# Side-chain changes in a minibinder against nitrogen regulatory protein P-II

The target is P-II, a bacterial signalling protein that regulates nitrogen metabolism. Its site combines a largely hydrophobic helical stretch with loops carrying basic residues.

Target sequence: MKKIEAIIKPFKLDEVKEALQEVGLQGITVTEAKGFGRQKGHTELYRGAEYVVDFLPKVKIEVVMTDDMVAKAVDAIRNAAQTGRIGDGKIFVSPVEDAIRIRTGESGNDAI

Starting binder, 80 residues: GGESLEQMVERLQAMYDRFGSEPFDILLVFFHRYPKKNPNAKFNDFLKAVEQDKELRGKLSEDQIREFFDLLMAMIKNLQ

The predicted pose of the binder on its target:
Amino acid sequence: MKKIEAIIKPFKLDEVKEALQEVGLQGITVTEAKGFGRQKGHTELYRGAEYVVDFLPKVKIEVVMTDDMVAKAVDAIRNAAQTGRIGDGKIFVSPVEDAIRIRTGESGNDAI
Amino acid sequence: GGESLEQMVERLQAMYDRFGSEPFDILLVFFHRYPKKNPNAKFNDFLKAVEQDKELRGKLSEDQIREFFDLLMAMIKNLQ
């Protein structure tokens, strides 16, 4: 099992949700993410819009899936979220050791 | 004196919501490319360039573009 966390531009949320549904993934969690500022030790690294982009609101999408779905999900999110402009975001993939459905006690792949 | 970074960030986020996130994103990318390639950039030159850009023209009013330009220039000065 893997978890995908995608940080994306807010106006891309609906397109990403649709793309994930098309590949068979529907149980997603959405959180608003705001920047609290950047490390200021390297002021020459903060120029123009790069500095400002860190303060703009973002959306985090989380979804868990079987290992075989990861490549499809990553491609779906990247294609749907991509504008080619600064601040398109990032996709993180991490292992999930176990999942437990609270209602039934089902575990592992049966719980996702 | 003047406005704190926190106050400028609050104004930026409010502007983002008012303009719409997509028009704002396009304008921000345009601004990112603009100041580094035109060291004598002033608002009137910036406005003219925005009005000629196929992706931006007609998307935002002159007042919105001025508000954006003034805030971003102030935020960049704050970094220095």

At the start, the binder's first helix lies against target Val52, Phe55 and Leu56. Its second runs from target Lys9, Phe11 and Arg85 toward Ala49, and its fourth meets the target between Thr43 and Phe55. All structures and effects here come from a prediction model rather than measurement, and real binding may differ.

## Valine 9 to phenylalanine, isoleucine 26 to glutamate

Mutating binder valine 9 to phenylalanine and isoleucine 26 to glutamate is expected to hurt. Val9 rests on target Phe55, where a ring may be too bulky, while Ile26 only grazes target Arg85. The model cannot place this design reliably, so the cause stays open.

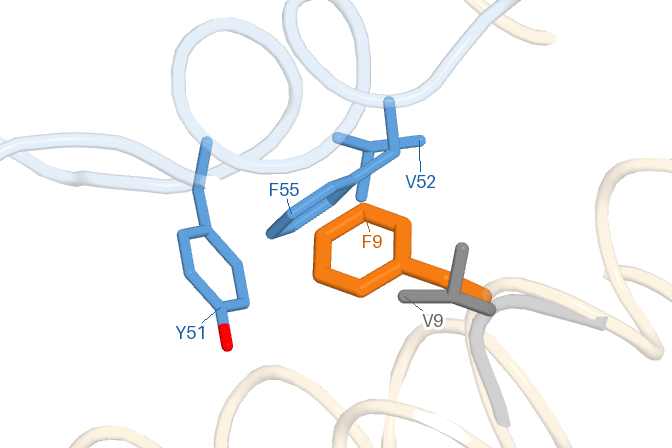
Valine 9 to phenylalanine, overlaid on the earlier pose, with the old side chain gray, the new one orange, and target Tyr51, Val52 and Phe55 blue. Only one of the repeated predictions is pictured each time, with dashes for its possible hydrogen bonds; only those that persist from model to model count as bonds in the text.

## Histidine 32 to valine, isoleucine 76 to alanine

Changing histidine 32 to valine and isoleucine 76 to alanine leaves predicted stability about the same. Position 32 loses its hydrogen bond to target Glu50 but still touches Ala49, and position 76 lets go of target Gly48. Neither lost contact seems essential.

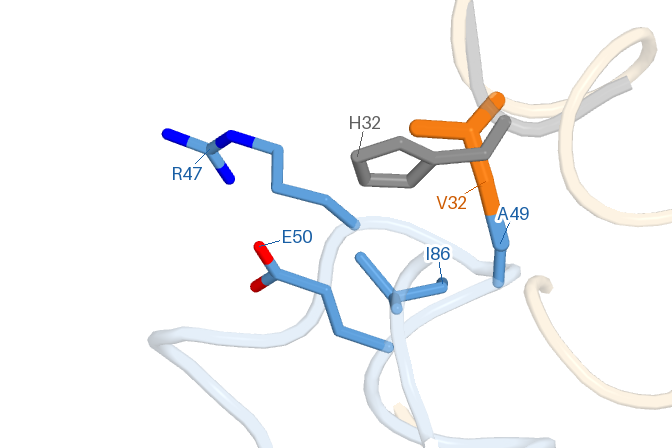
Histidine 32 to valine, beside target Ala49, Glu50 and Ile86.

## Leucine 79 to methionine

Leucine 79 to methionine is expected to make little difference. The leucine touches target Thr43, Tyr46 and Tyr51, whereas methionine keeps only Tyr51, suggesting some latitude at this end of the fourth helix.

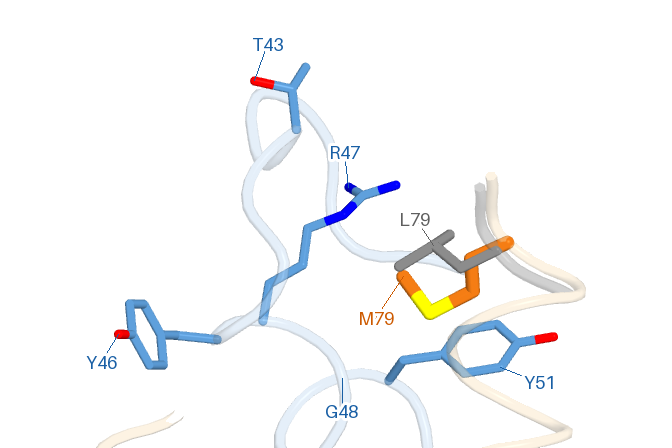
Leucine 79 to methionine, with target Thr43, Tyr46 and Tyr51.

## Histidine 32 to valine

With only histidine 32 mutated to valine, the design is about as likely to bind, by the model. Valine sits against target Ala49, Glu50 and Ile86, and binder Phe31 replaces Leu28 on target Ala49. Nonpolar packing may offset the missing hydrogen bond.

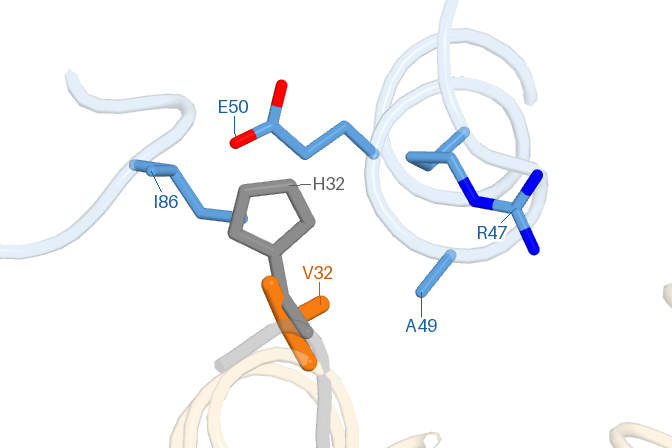
Histidine 32 to valine, among target Arg47, Ala49, Glu50 and Ile86.

## Phenylalanine 24 to leucine, aspartate 25 to valine

Together, phenylalanine 24 to leucine and aspartate 25 to valine are predicted to destabilize the complex. In the running best, still the starting design, Phe24 contacts target Leu56 and Asp25 forms salt bridges with target Lys9 and Arg85. Valine cannot pair with those charges, a plausible cause, but the new pose is uncertain and losing the ring may also matter.

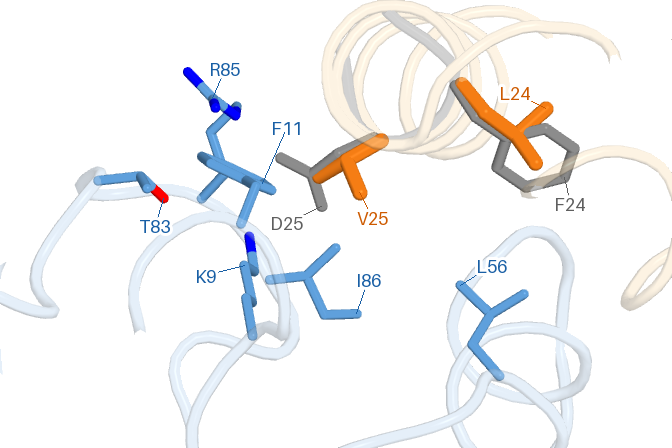
Phenylalanine 24 to leucine and aspartate 25 to valine, overlaid on the earlier pose near target Lys9, Leu56 and Arg85.

## Aspartate 17 to tyrosine, proline 35 to isoleucine

Mutating aspartate 17 to tyrosine and proline 35 to isoleucine makes the design far more likely to bind, by the model. Neither old residue holds a steady contact with the target. Now Tyr17, on the first helix, lies against target Pro57 and hydrogen-bonds to target Glu32, while Ile35, on the second, meets target Leu45 and Tyr46.

Both cover additional hydrophobic surface, and removing a proline may also steady the helix, though the two contributions cannot be separated. This design becomes the running best.

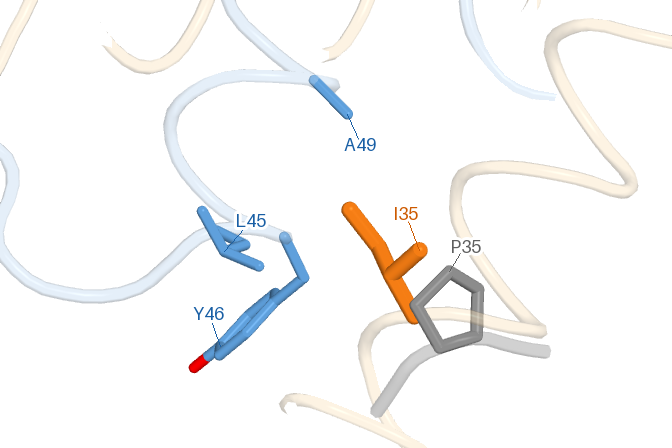
Proline 35 to isoleucine, with target Leu45, Tyr46 and Ala49.

## Valine 29 to aspartate

On that background, valine 29 to aspartate is predicted to stabilize the complex. This second-helix position keeps its contact with target Arg85 and adds a hydrogen bond to the backbone of target Ile86. A carboxylate probably suits the loop because it can accept a backbone hydrogen bond beside a positive charge. Asp29 is carried forward.

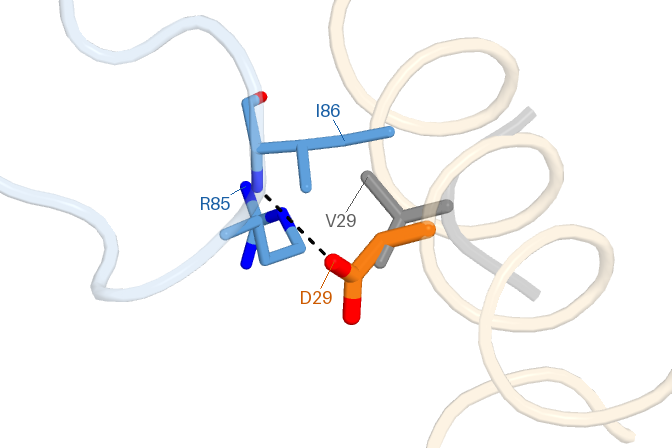
Valine 29 to aspartate, next to target Arg85 and Ile86.

## Lysine 36 to valine, methionine 73 to valine

Lysine 36 to valine with methionine 73 to valine is expected neither to help nor to hurt. Lys36 leans on target Tyr46 and Met73 brushes target Leu45, while neither valine stays in touch with the target. Binder Ile35 also loses target Tyr46, so these contacts appear dispensable.

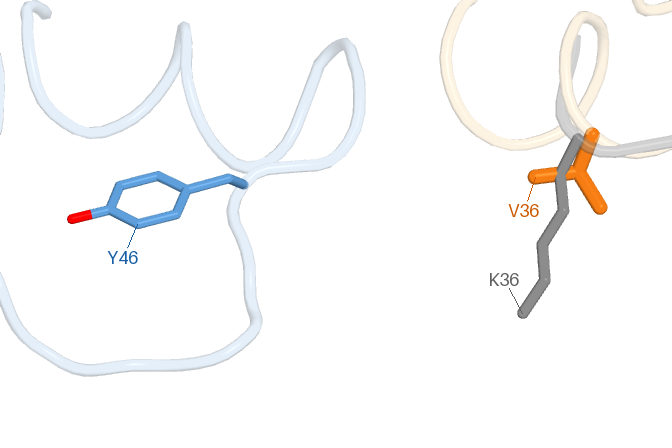
Lysine 36 to valine, near target Tyr46.

## Aspartate 25 to glutamate, histidine 32 to valine

The design combining aspartate 25 to glutamate and histidine 32 to valine is less likely to bind, by the model. Glu25 still pairs with target Lys9 but loses the salt bridge to Arg85. Val32 gives up target Tyr46 and the hydrogen bond to Glu50.

Since Val32 alone is neutral in the starting design, suspicion falls on glutamate. Its extra methylene may put the same charge out of position for bridging both basic residues.

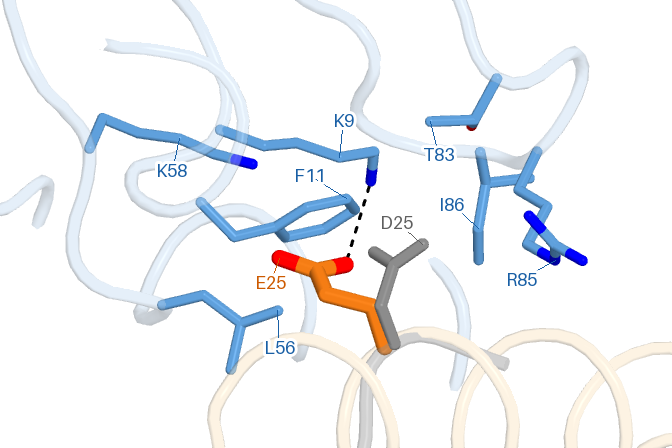
Aspartate 25 to glutamate, with target Lys9, Phe11 and Arg85.

## Leucine 12 to serine, isoleucine 35 to aspartate

Changing leucine 12 to serine and isoleucine 35 to aspartate is predicted to destabilize the complex severely. Leu12 normally sits against target Val52 and Leu56, and Ile35 against target Leu45 and Tyr46. No dependable pose emerges, but a small polar group and a charge are presumably poor partners for these hydrophobic patches. Either or both could be responsible.

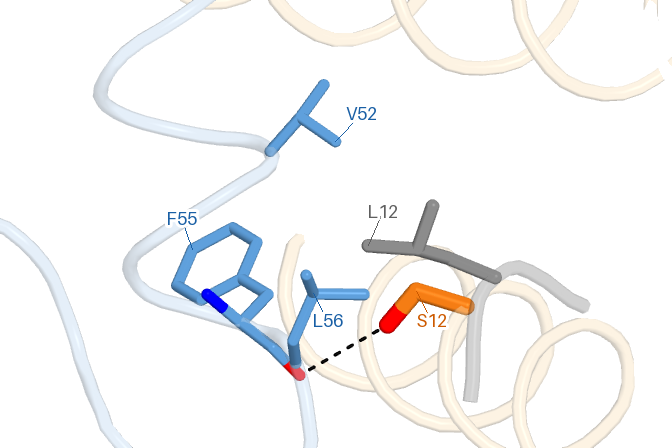
Leucine 12 to serine, facing target Val52, Phe55 and Leu56.

## Methionine 75 to isoleucine, glutamine 80 to tyrosine

After mutating methionine 75 to isoleucine and glutamine 80 to tyrosine, predicted stability hardly moves. Ile75 largely withdraws from target Val52 and Phe55, while the terminal tyrosine settles on target His42 and Thr43, which glutamine only skims. Binder Leu79 also loses a backbone hydrogen bond with target Gly41. The gains and losses may cancel, or each may be small.

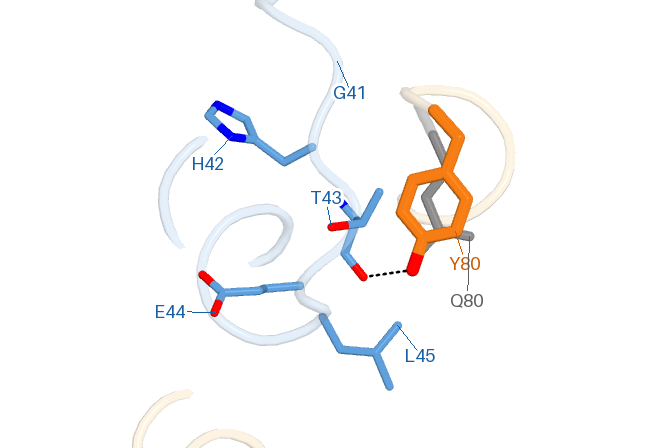
Glutamine 80 to tyrosine, alongside target Gly41, His42 and Thr43.

## Histidine 32 to valine, methionine 73 to tryptophan

Pairing histidine 32 to valine with methionine 73 to tryptophan has no appreciable expected effect. Tryptophan makes fuller contact with target Leu45 than methionine does, while Val32 again drops target Tyr46 and the Glu50 hydrogen bond. The larger side chain brings no evident net benefit in this pairing.

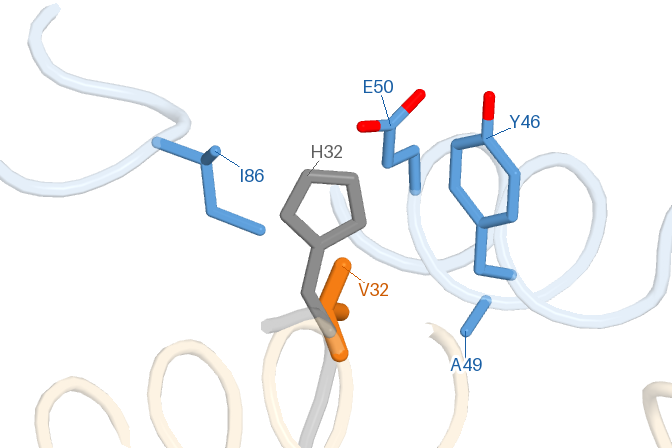
Histidine 32 to valine, with target Tyr46, Ala49, Glu50 and Ile86.

## Aspartate 25 to glutamate, isoleucine 76 to tyrosine

Aspartate 25 to glutamate together with isoleucine 76 to tyrosine is expected to hurt badly. The model finds no convincing arrangement, leaving only the old contacts to reason from. Glutamate may again disturb the pairing with target Arg85. Ile76 fits against target Leu45, Gly48 and Ala49, close to the helical backbone, where a tyrosine ring could add a clash.

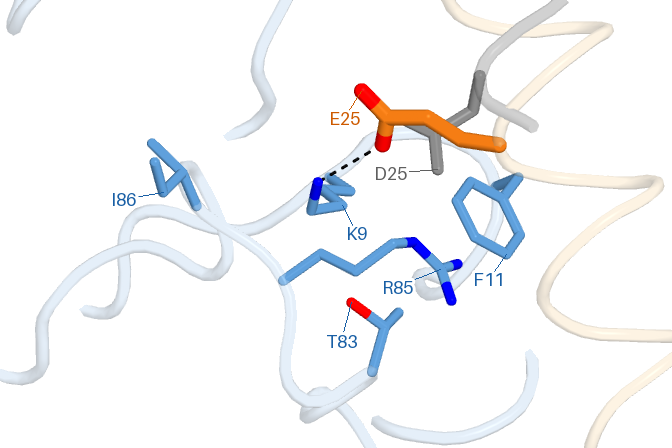
Aspartate 25 to glutamate, near target Lys9, Phe11, Thr83 and Arg85.

## Asparagine 44 to glutamate, isoleucine 76 to alanine

With asparagine 44 changed to glutamate and isoleucine 76 to alanine, binding is about as likely, by the model. Position 44, on the third helix, has no lasting target contact either way. Ala76 scarcely reaches target Leu45 and Gly48, while binder Leu28 picks up target Ala49, Val52 and Ile86, perhaps compensating. A smaller residue at 76 again appears tolerated.

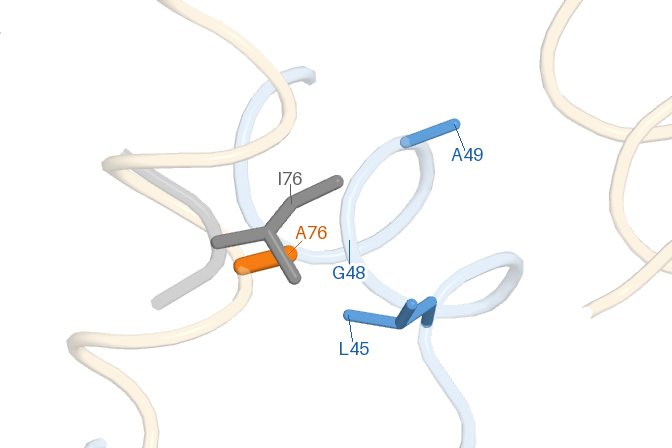
Isoleucine 76 to alanine, opposite target Leu45, Gly48 and Ala49.

## Isoleucine 26 to leucine, leucine 28 to phenylalanine

Mutating isoleucine 26 to leucine and leucine 28 to phenylalanine is predicted to leave the complex about as stable. Leu26 engages target Arg85 more fully, and Phe28 extends from target Val53 to Val52, Leu56 and Ile86. However, binder Leu12 loses target Val52 and binder Tyr16 loses target Leu56, so the ring may simply take over surface already covered.

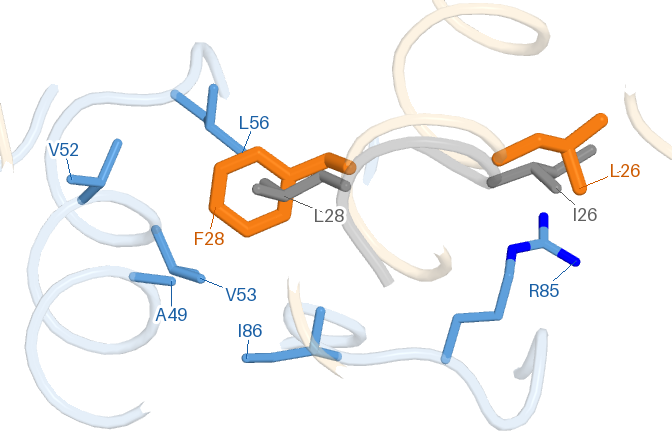
Isoleucine 26 to leucine and leucine 28 to phenylalanine, with target Val52, Val53, Leu56 and Arg85.

## Methionine 73 to isoleucine

Methionine 73 to isoleucine is expected to be neutral. Both side chains only graze target Leu45, consistent with a permissive position at the rim. The running best remains the design carrying Tyr17, Asp29 and Ile35.

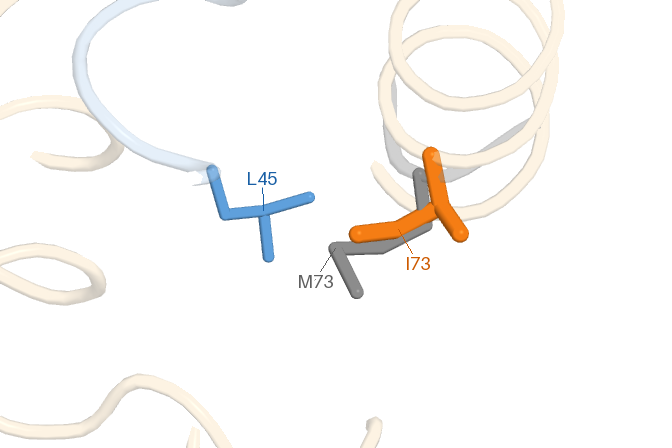
Methionine 73 to isoleucine, beside target Leu45.

## Serine 21 to methionine, histidine 32 to valine

Serine 21 to methionine combined with histidine 32 to valine is expected to help, and both mutations are kept. Where serine touches only target Phe11, methionine also reaches Pro10. Val32 retains target Ala49 and Ile86 but leaves Tyr46 and Glu50. Elsewhere, binder Glu22 gains a salt bridge to target Arg85, and binder Leu28 and Asp29 gain packing against target Leu56 and Ile86, respectively.

No earlier design with Val32 shows a predicted gain, so methionine's hydrophobic reach is the likelier explanation, although it is never tested alone.

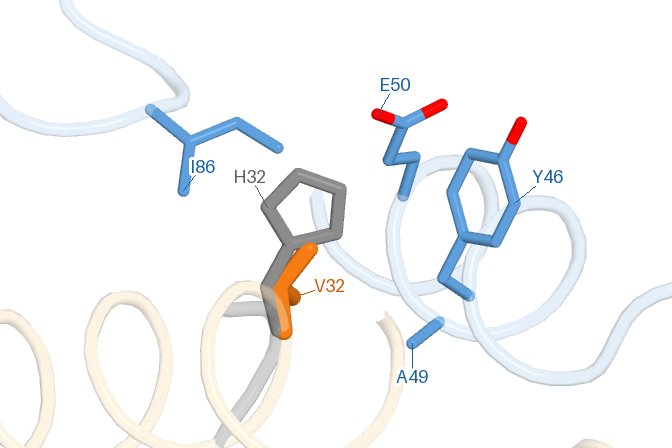
Histidine 32 to valine, shown with target Tyr46, Ala49, Glu50 and Ile86.

## The overall best design

The best design carries aspartate 17 to tyrosine, serine 21 to methionine, valine 29 to aspartate, histidine 32 to valine and proline 35 to isoleucine. By the model, it is far more likely to bind than the start, and its interface is predicted with confidence. Tyr17 still rests on target Pro57, though without the hydrogen bond to target Glu32.

Final sequence: GGESLEQMVERLQAMYYRFGMEPFDILLDFFVRYIKKNPNAKFNDFLKAVEQDKELRGKLSEDQIREFFDLLMAMIKNLQ

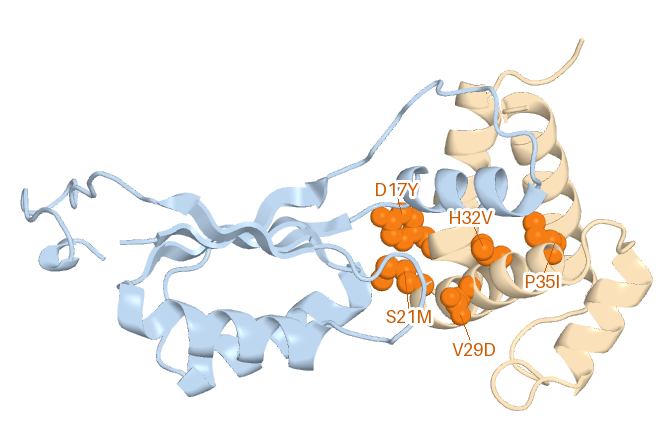
The whole complex, with the target pale blue, the binder pale orange, and side chains that differ from the start as orange spheres.

## What this target wants from a binder

The predictions favor a broad hydrophobic face with well-placed acids beside it. On the binder's first helix, that means aliphatic residues at 9 and 12 against target Val52, Phe55 and Leu56, and tyrosines at 16 and 17 on target Pro57. On the second, they favor nonpolar side chains at 21, for target Pro10 and Phe11, and at 35, for target Leu45 and Tyr46. These preferences rest on modelled contacts and paired mutations.

At the basic loops, the predictions favor aspartates: one at 25 bridging target Lys9 and Arg85, and one at 29 reaching the backbone of target Ile86. Binder positions 32, 73 and 79 tolerate the nonpolar replacements tried, and extra contacts alone do not ensure a predicted gain.

The changes to avoid, each seen only alongside another mutation, are lengthening or neutralizing Asp25, putting polar residues at 12 and 35, and introducing bulky rings at 9 or 76.